Student: How does a binder grip a surface where aromatic and aliphatic side chains lie among charged ones? Burying the greasy parts risks stranding a charge without water or a partner.

Tutor: That is the problem on this site of the VapC45 PIN-like domain-containing protein from Actinomycetota. Every structure and outcome we discuss is a computational prediction, with no experiment behind it.

Student: The target sequence is MIFVDASVPRSVAAEIKKARSKTVWIGDVFPLDTKDTVWLAEAGRQGWLVITRDKKIRKRPGERRVITESGAGCFVLVYREDLKKSEIAEMILSFLEEMESLFERTPRPFIYTVTKNGDFKQYRL

The starting binder is QGGSGSERRIMRLIERALRRIYEKFIDALEEEEMSPDEVLEAASAELKALYRRFYEEVRRNSDRLLQYMFREIVRAYLEIQDEVERKRREQ

Structure prediction before any mutation:
Amino acid sequence: MIFVDASVPRSVAAEIKKARSKTVWIGDVFPLDTKDTVWLAEAGRQGWLVITRDKKIRKRPGERRVITESGAGCFVLVYREDLKKSEIAEMILSFLEEMESLFERTPRPFIYTVTKNGDFKQYRL
Amino acid sequence: QGGSGSERRIMRLIERALRRIYEKFIDALEEEEMSPDEVLEAASAELKALYRRFYEEVRRNSDRLLQYMFREIVRAYLEIQDEVERKRREQ
Repeated sequence: MIFVDASVPRSVAAEIKKARSKTVWIGDVFPLDTKDTVWLAEAGRQGWLVITRDKKIRKRPGERRVITESGAGCFVLVYREDLKKSEIAEMILSFLEEMESLFERTPRPFIYTVTKNGDFKQYRL
Repeated sequence: QGGSGSERRIMRLIERALRRIYEKFIDALEEEEMSPDEVLEAASAELKALYRRFYEEVRRNSDRLLQYMFREIVRAYLEIQDEVERKRREQ
């Protein structure tokens, strides 16, 4: 199951869902003011593949602790702010199989960054 | 699996609320009282309202109950979405 947080446009999550039926955008099921620590904790416990653009989850002590303790597996998208929504969707779809492969092979917890060029780098927790 | 009577009672309340949401919107979809898009928007709104209704009580109760509620809300949305897609294909 792919879980897309609010930092990724809803329309981009809709494109991902066309390729993977088990895809949820957080704003479709939970209030957008749901704290990051709450939904990250549950995503880790449920074993959801997290896609986010929120670079700060790597650095905020509370979010880092929750990712570590819950066993979350997160992919942080690194792209320029002027990238169009269709281009963001194309980027994610281009690397979705690799994200899924890494999610299965990488012991959780983990954070990977993913660039537009397909460079995956594991952030040290 | 153990759990307090309070935990089991809250689980049953959540289950019933989710069932009512599912049945309401599937009926509205099949009776064509709402379009597929209207069903998804309304279901999204009611699922978020359900989360707000139960969150504080659930959070104070147990992590297991919070996991249950999150999982079941996501499941309910996906099931409604599957029915919406089925209806779209019929048209």

How do they meet?

Tutor: The binder's second helix lies along target residues G27 to P31, while its third reaches across F30, V38, W39 and W48, with charged groups around the rim. Each round mutates the baseline, the best binder so far.

Student: What does Q67T do?

Tutor: It is predicted to boost binding and becomes the baseline. On helix 3, Q67 rests against target E42 and R45. The shorter threonine hydrogen-bonds to E42 and adds a backbone hydrogen bond with target Q46, which may suit this polar edge better.

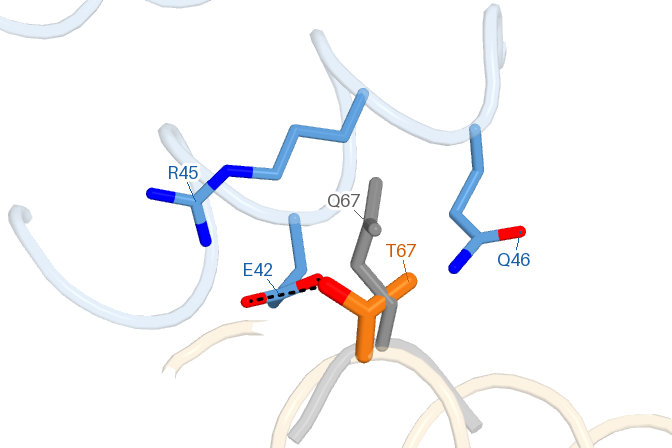
Q67T beside target E42, R45 and Q46, with the old side chain gray, the new one orange and target residues blue. Dashes in these pictures mark polar contacts in a single prediction; the discussion ignores those that don't recur across predictions.

Student: And F25Y+S44Q+V74M?

Tutor: A predicted gain, so all three stay. V74 touches target F30 and W48; the longer, flexible methionine also reaches M1, F3 and V24. Binder F70 extends its contacts too. Position 44 trades a hydrogen bond to target D28's backbone for packing, and Y25 has no lasting contact. Fuller hydrophobic packing plausibly outweighs the losses, which include T67's bond to target E42 and E41's salt bridge to target R10, but no mutation is isolated.

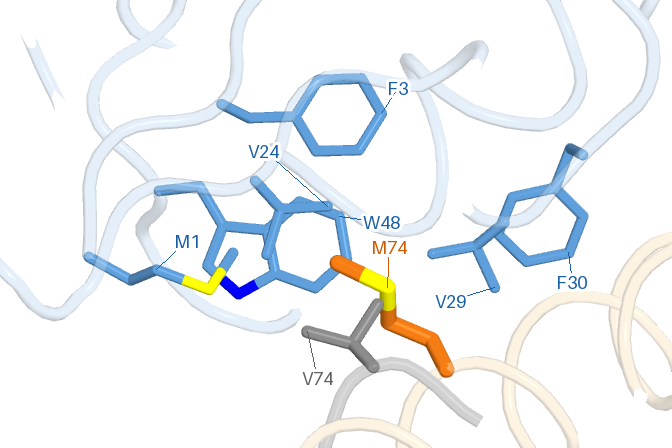
V74M with target M1, F3, V24, F30 and W48.

Student: What about E31G+Q81D?

Tutor: The pair scores above the baseline and replaces it. Q81, on helix 3, only grazes target K17, S21 and T23, whereas aspartate forms a salt bridge with K17. That charge pairing is the likelier cause, since binder position 31 stays off the interface.

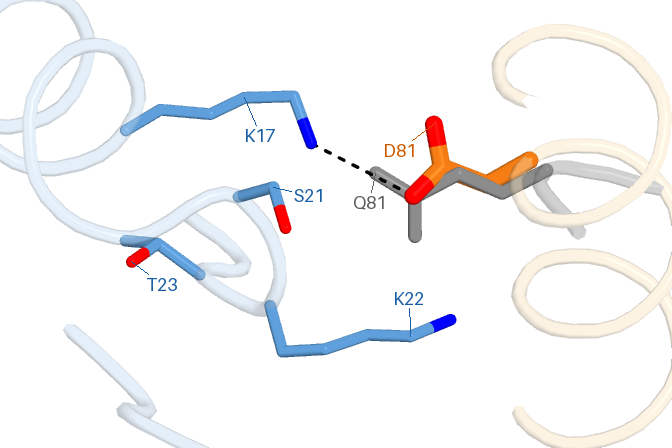
Q81D near target K17, S21, K22 and T23.

Student: How does K48R fare?

Tutor: Predicted binding is essentially unchanged, so lysine stays. On helix 2, K48 hydrogen-bonds to target G27's backbone and lies across V29, F30 and P31. Arginine bonds to D28's backbone instead and leaves P31, apparently an even trade.

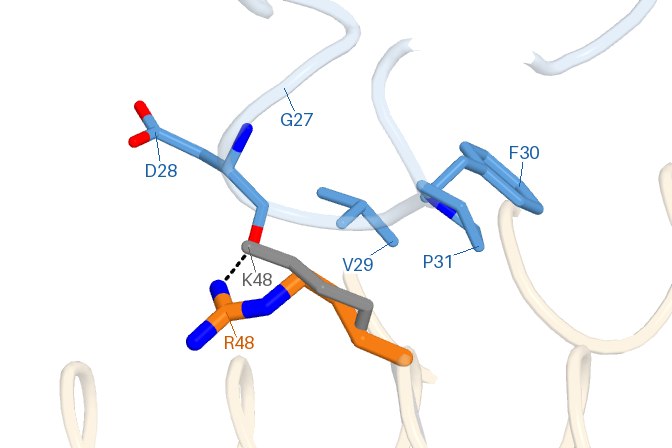
K48R along target G27 to P31.

Student: What happens with Q44L+Y55E+F70G?

Tutor: A large predicted loss, and the baseline stands. F70 nestles among target F3, F30, T34, V38, W39, E42 and W48; glycine only brushes F30 and V38. Emptying that pocket probably dominates, although E55 also loses a faint contact with target K35, and L44 adds one with V29.

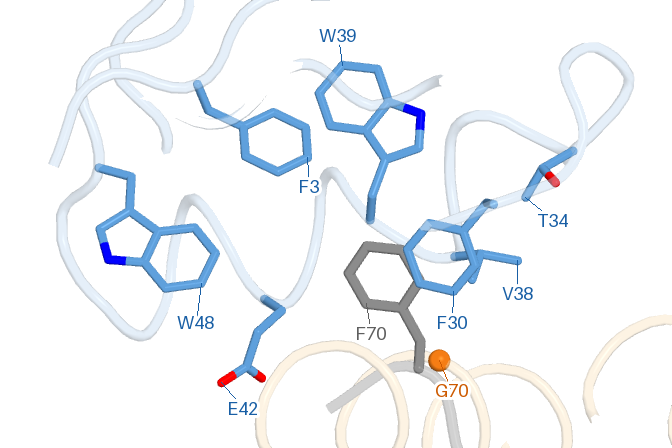
F70G amid target F3, F30, V38, W39 and W48.

Student: And L47V+M74R?

Tutor: It scores far below the baseline and is dropped. V47 sits more firmly against target V29, but R74 keeps only F30 and W48, giving up M1, F3 and V24. Pushing a charge into this greasy patch is probably costly.

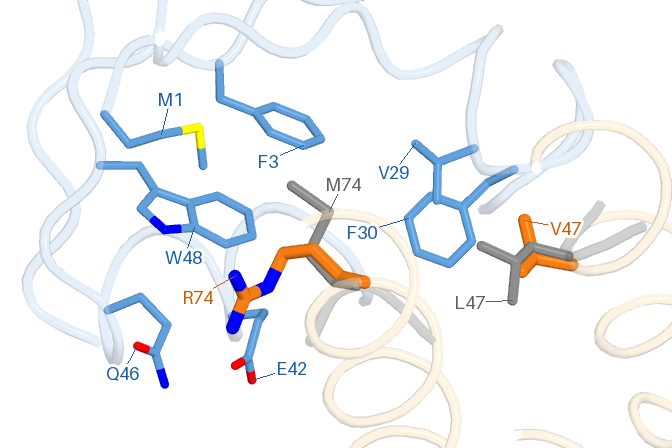
L47V+M74R with target F3, V29, F30 and W48.

Student: What does R88K change?

Tutor: Little in predicted binding, so it is not kept. Neither side chain holds onto the target from this late position in helix 3, although binder R71 loses its salt bridge to target E42.

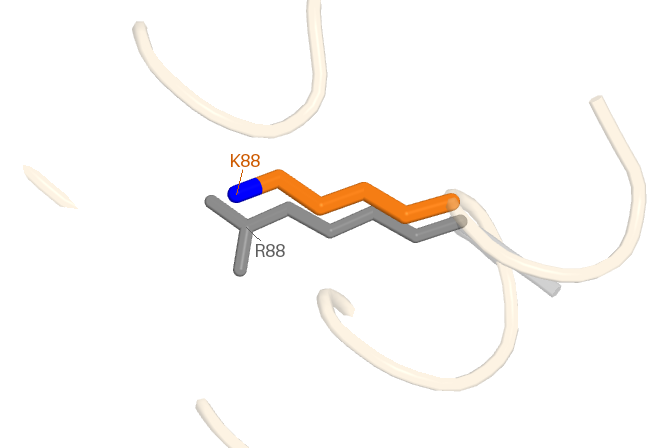
R88K, with no target residue near enough to draw.

Student: How about K48L+R71D?

Tutor: That is predicted to destabilize the complex and is discarded. Leucine keeps the packing on target V29 to P31, but its side chain cannot hydrogen-bond to G27. R71 pairs with target E42 while sitting near the like-charged R45; aspartate reverses this, pairing with R45 beside E42. Either mutation could be responsible.

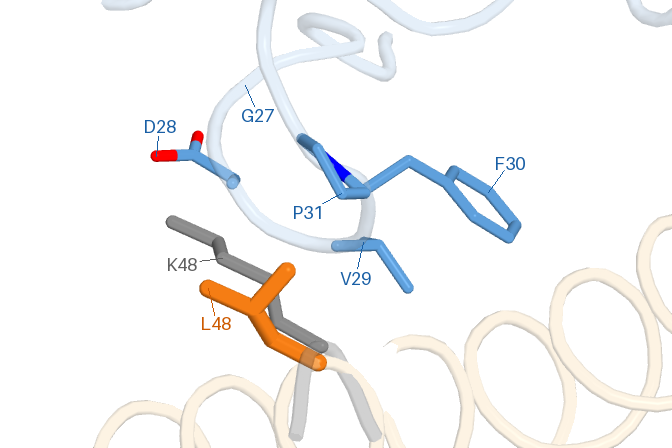
K48L along target G27 to P31.

Student: And Q44G+L66V?

Tutor: These are predicted to stabilize the complex, giving a new baseline. Glycine gives up most of Q44's contact with target D28, V66 touches target V38 as leucine does, and binder L47 settles onto target V29. Smaller side chains may allow a closer fit, but the contacts do not establish that.

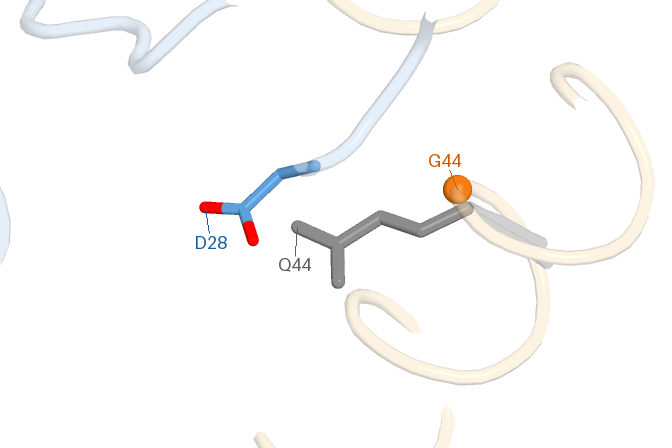
Q44G beside target D28.

Student: What comes of K48Q+Y51N?

Tutor: A predicted loss, so neither stays. Q48 preserves lysine's contacts and adds a hydrogen bond to target F30's backbone. Nearby on helix 2, Y51 covers target F30 and P31, while asparagine reaches only P31. Losing the ring may be the cost, or losing lysine's charge.

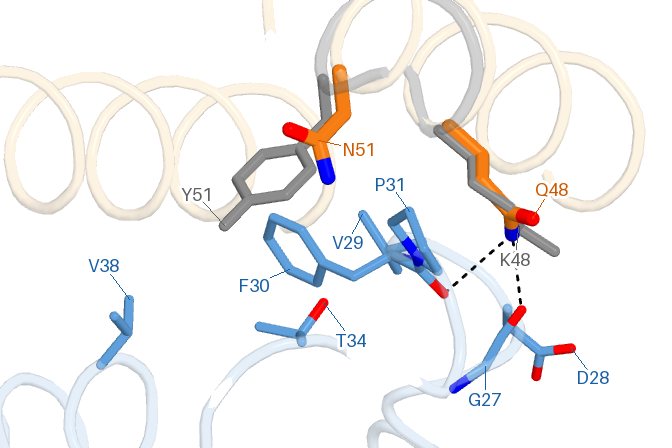
K48Q+Y51N with target G27 to P31, T34 and V38.

Student: And E41D?

Tutor: It scores level with the baseline, which stays. E41 has no lasting contact here, and aspartate merely skims target R10, seemingly too little to matter.

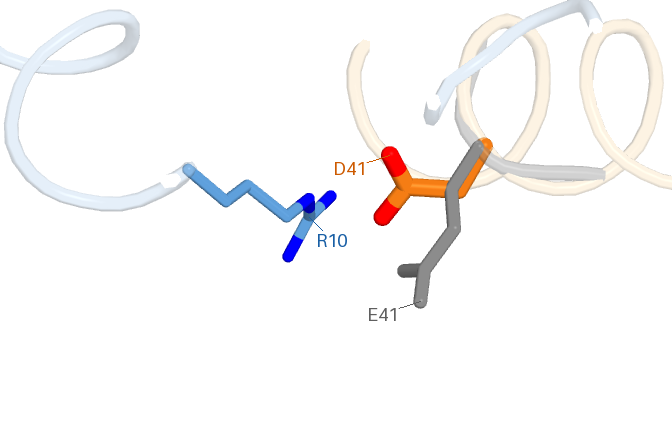
E41D near target R10.

Student: What about A42N+K48R?

Tutor: Predicted binding holds steady, and the pair is set aside. Binder position 42 remains off the interface. Arginine reproduces lysine's contacts, including the bond to target G27 and a backbone-to-backbone bond with V29, so either long cation seems to serve.

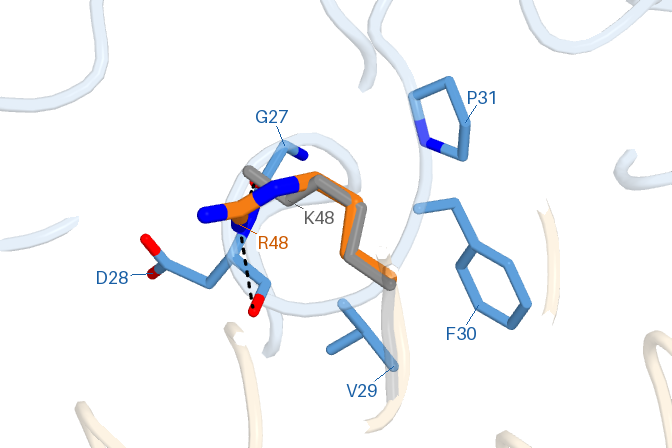
K48R beside target G27, V29, F30 and P31.

Student: How does F70L+D82E do?

Tutor: It is predicted to diminish binding, so the baseline remains. Leucine retains target F30, V38, W39 and E42 but misses F3, T34 and W48, suggesting it underfills the pocket. E82 also loses D82's salt bridge to target K22, despite carrying the same charge, so both may contribute.

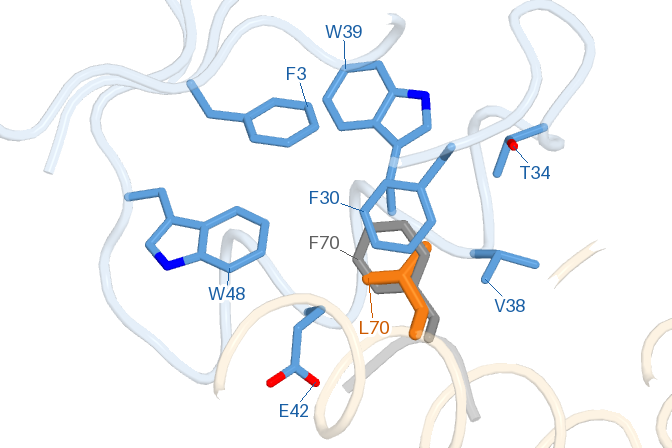
F70L among target F3, F30, T34, V38, W39 and W48.

Student: And Y51K+M74A?

Tutor: The predicted loss is large, and both are dropped. No reliable bound arrangement emerges, so the new contacts are unknown. Removing Y51's ring from target F30 and P31, along with M74's reach to F3, V24, F30 and W48, plausibly undermines both helices' hold.

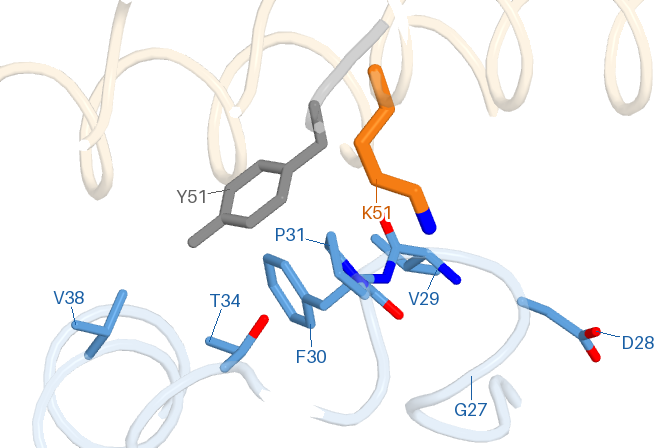
Y51K near target F30, P31, T34 and V38.

Student: What does E41I+M74L give?

Tutor: It scores below the baseline and is not adopted. Position 41 has no stable contact either way. Leucine is hydrophobic but branched and shorter than methionine, keeping target F30 and W48 while missing F3 and V24, so reach appears to matter. Binder R59 also approaches the like-charged target K35.

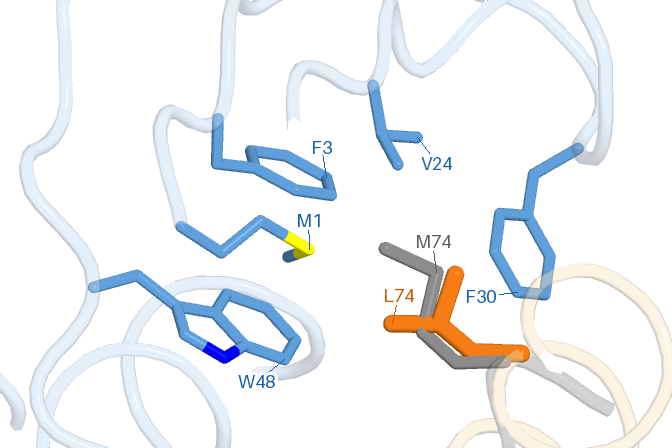
M74L with target M1, F3, V24, F30 and W48.

Student: And L47F+R53E?

Tutor: The prediction hardly moves, nor does the baseline. Phenylalanine touches target V29 more lightly than L47 does, and binder position 53 stays clear of the target with either charge.

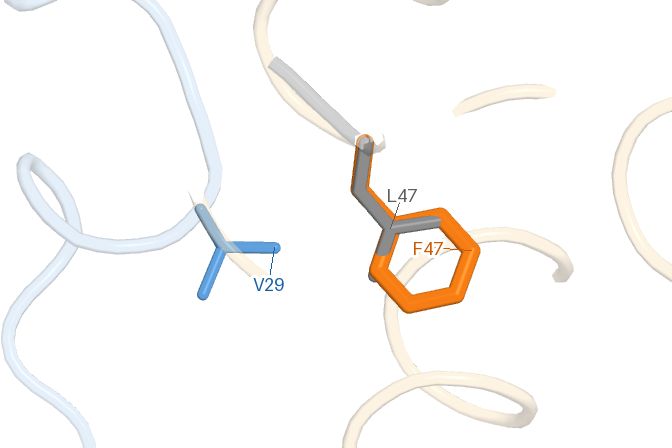
L47F beside target V29.

Student: What about K48F+F70M+R71W?

Tutor: It is predicted to destabilize the complex severely and is discarded. The binder's placement is too uncertain to read contacts. Gone are K48's hydrogen-bonding tip by target G27, F70's pocket-filling ring and R71's charge beside target E42; their shares cannot be separated.

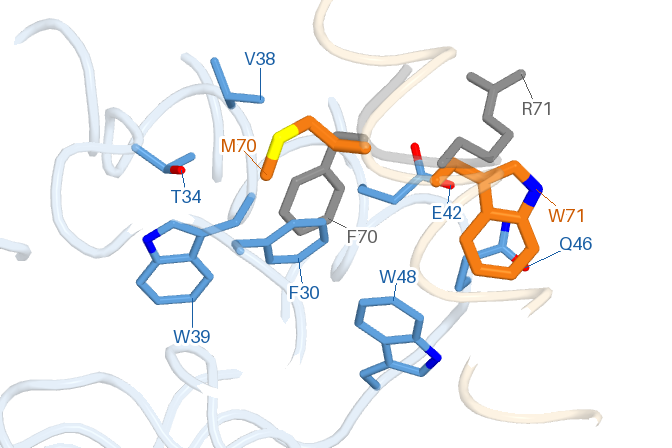
F70M+R71W near target F30, V38, W39, E42 and W48.

Student: Which design comes out best?

Tutor: The baseline set by Q44G+L66V. Relative to the start it carries F25Y+E31G+S44G+L66V+Q67T+V74M+Q81D, and it scores far above it, with a confidently predicted interface.

Its sequence is QGGSGSERRIMRLIERALRRIYEKYIDALEGEEMSPDEVLEAAGAELKALYRRFYEEVRRNSDRLVTYMFREIMRAYLEIDDEVERKRREQ

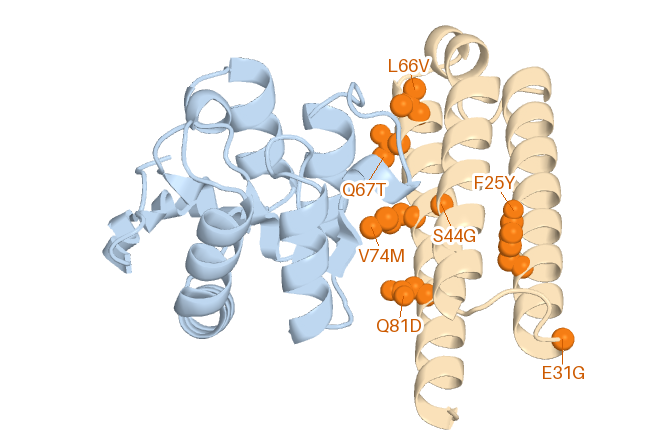
The final complex, with the target pale blue, the binder pale orange and side chains differing from the start as orange spheres.

Student: So what does this target want from a binder?

Tutor: The predictions favor a hydrophobic core around target F30, with an aromatic ring at binder 70, a long, flexible methionine at 74 reaching target F3 and V24, and tyrosine at 51 over target P31. Position 48 suits lysine or arginine, which can both pack and hydrogen-bond to the target backbone.

At the rim, they favor aspartates at binder 81 and 82 facing target K17 and K22, arginine at 71 by target E42, and threonine at 67, though its early hydrogen bonds do not persist. Compact residues suit binder 44 and 66, while 41, 42, 53 and 88 look tolerant.

They argue against shrinking 51, 70 or 74, putting charge at 74, or removing the cation at 48. Most of those lessons come from combined mutations, so each position's role remains an inference.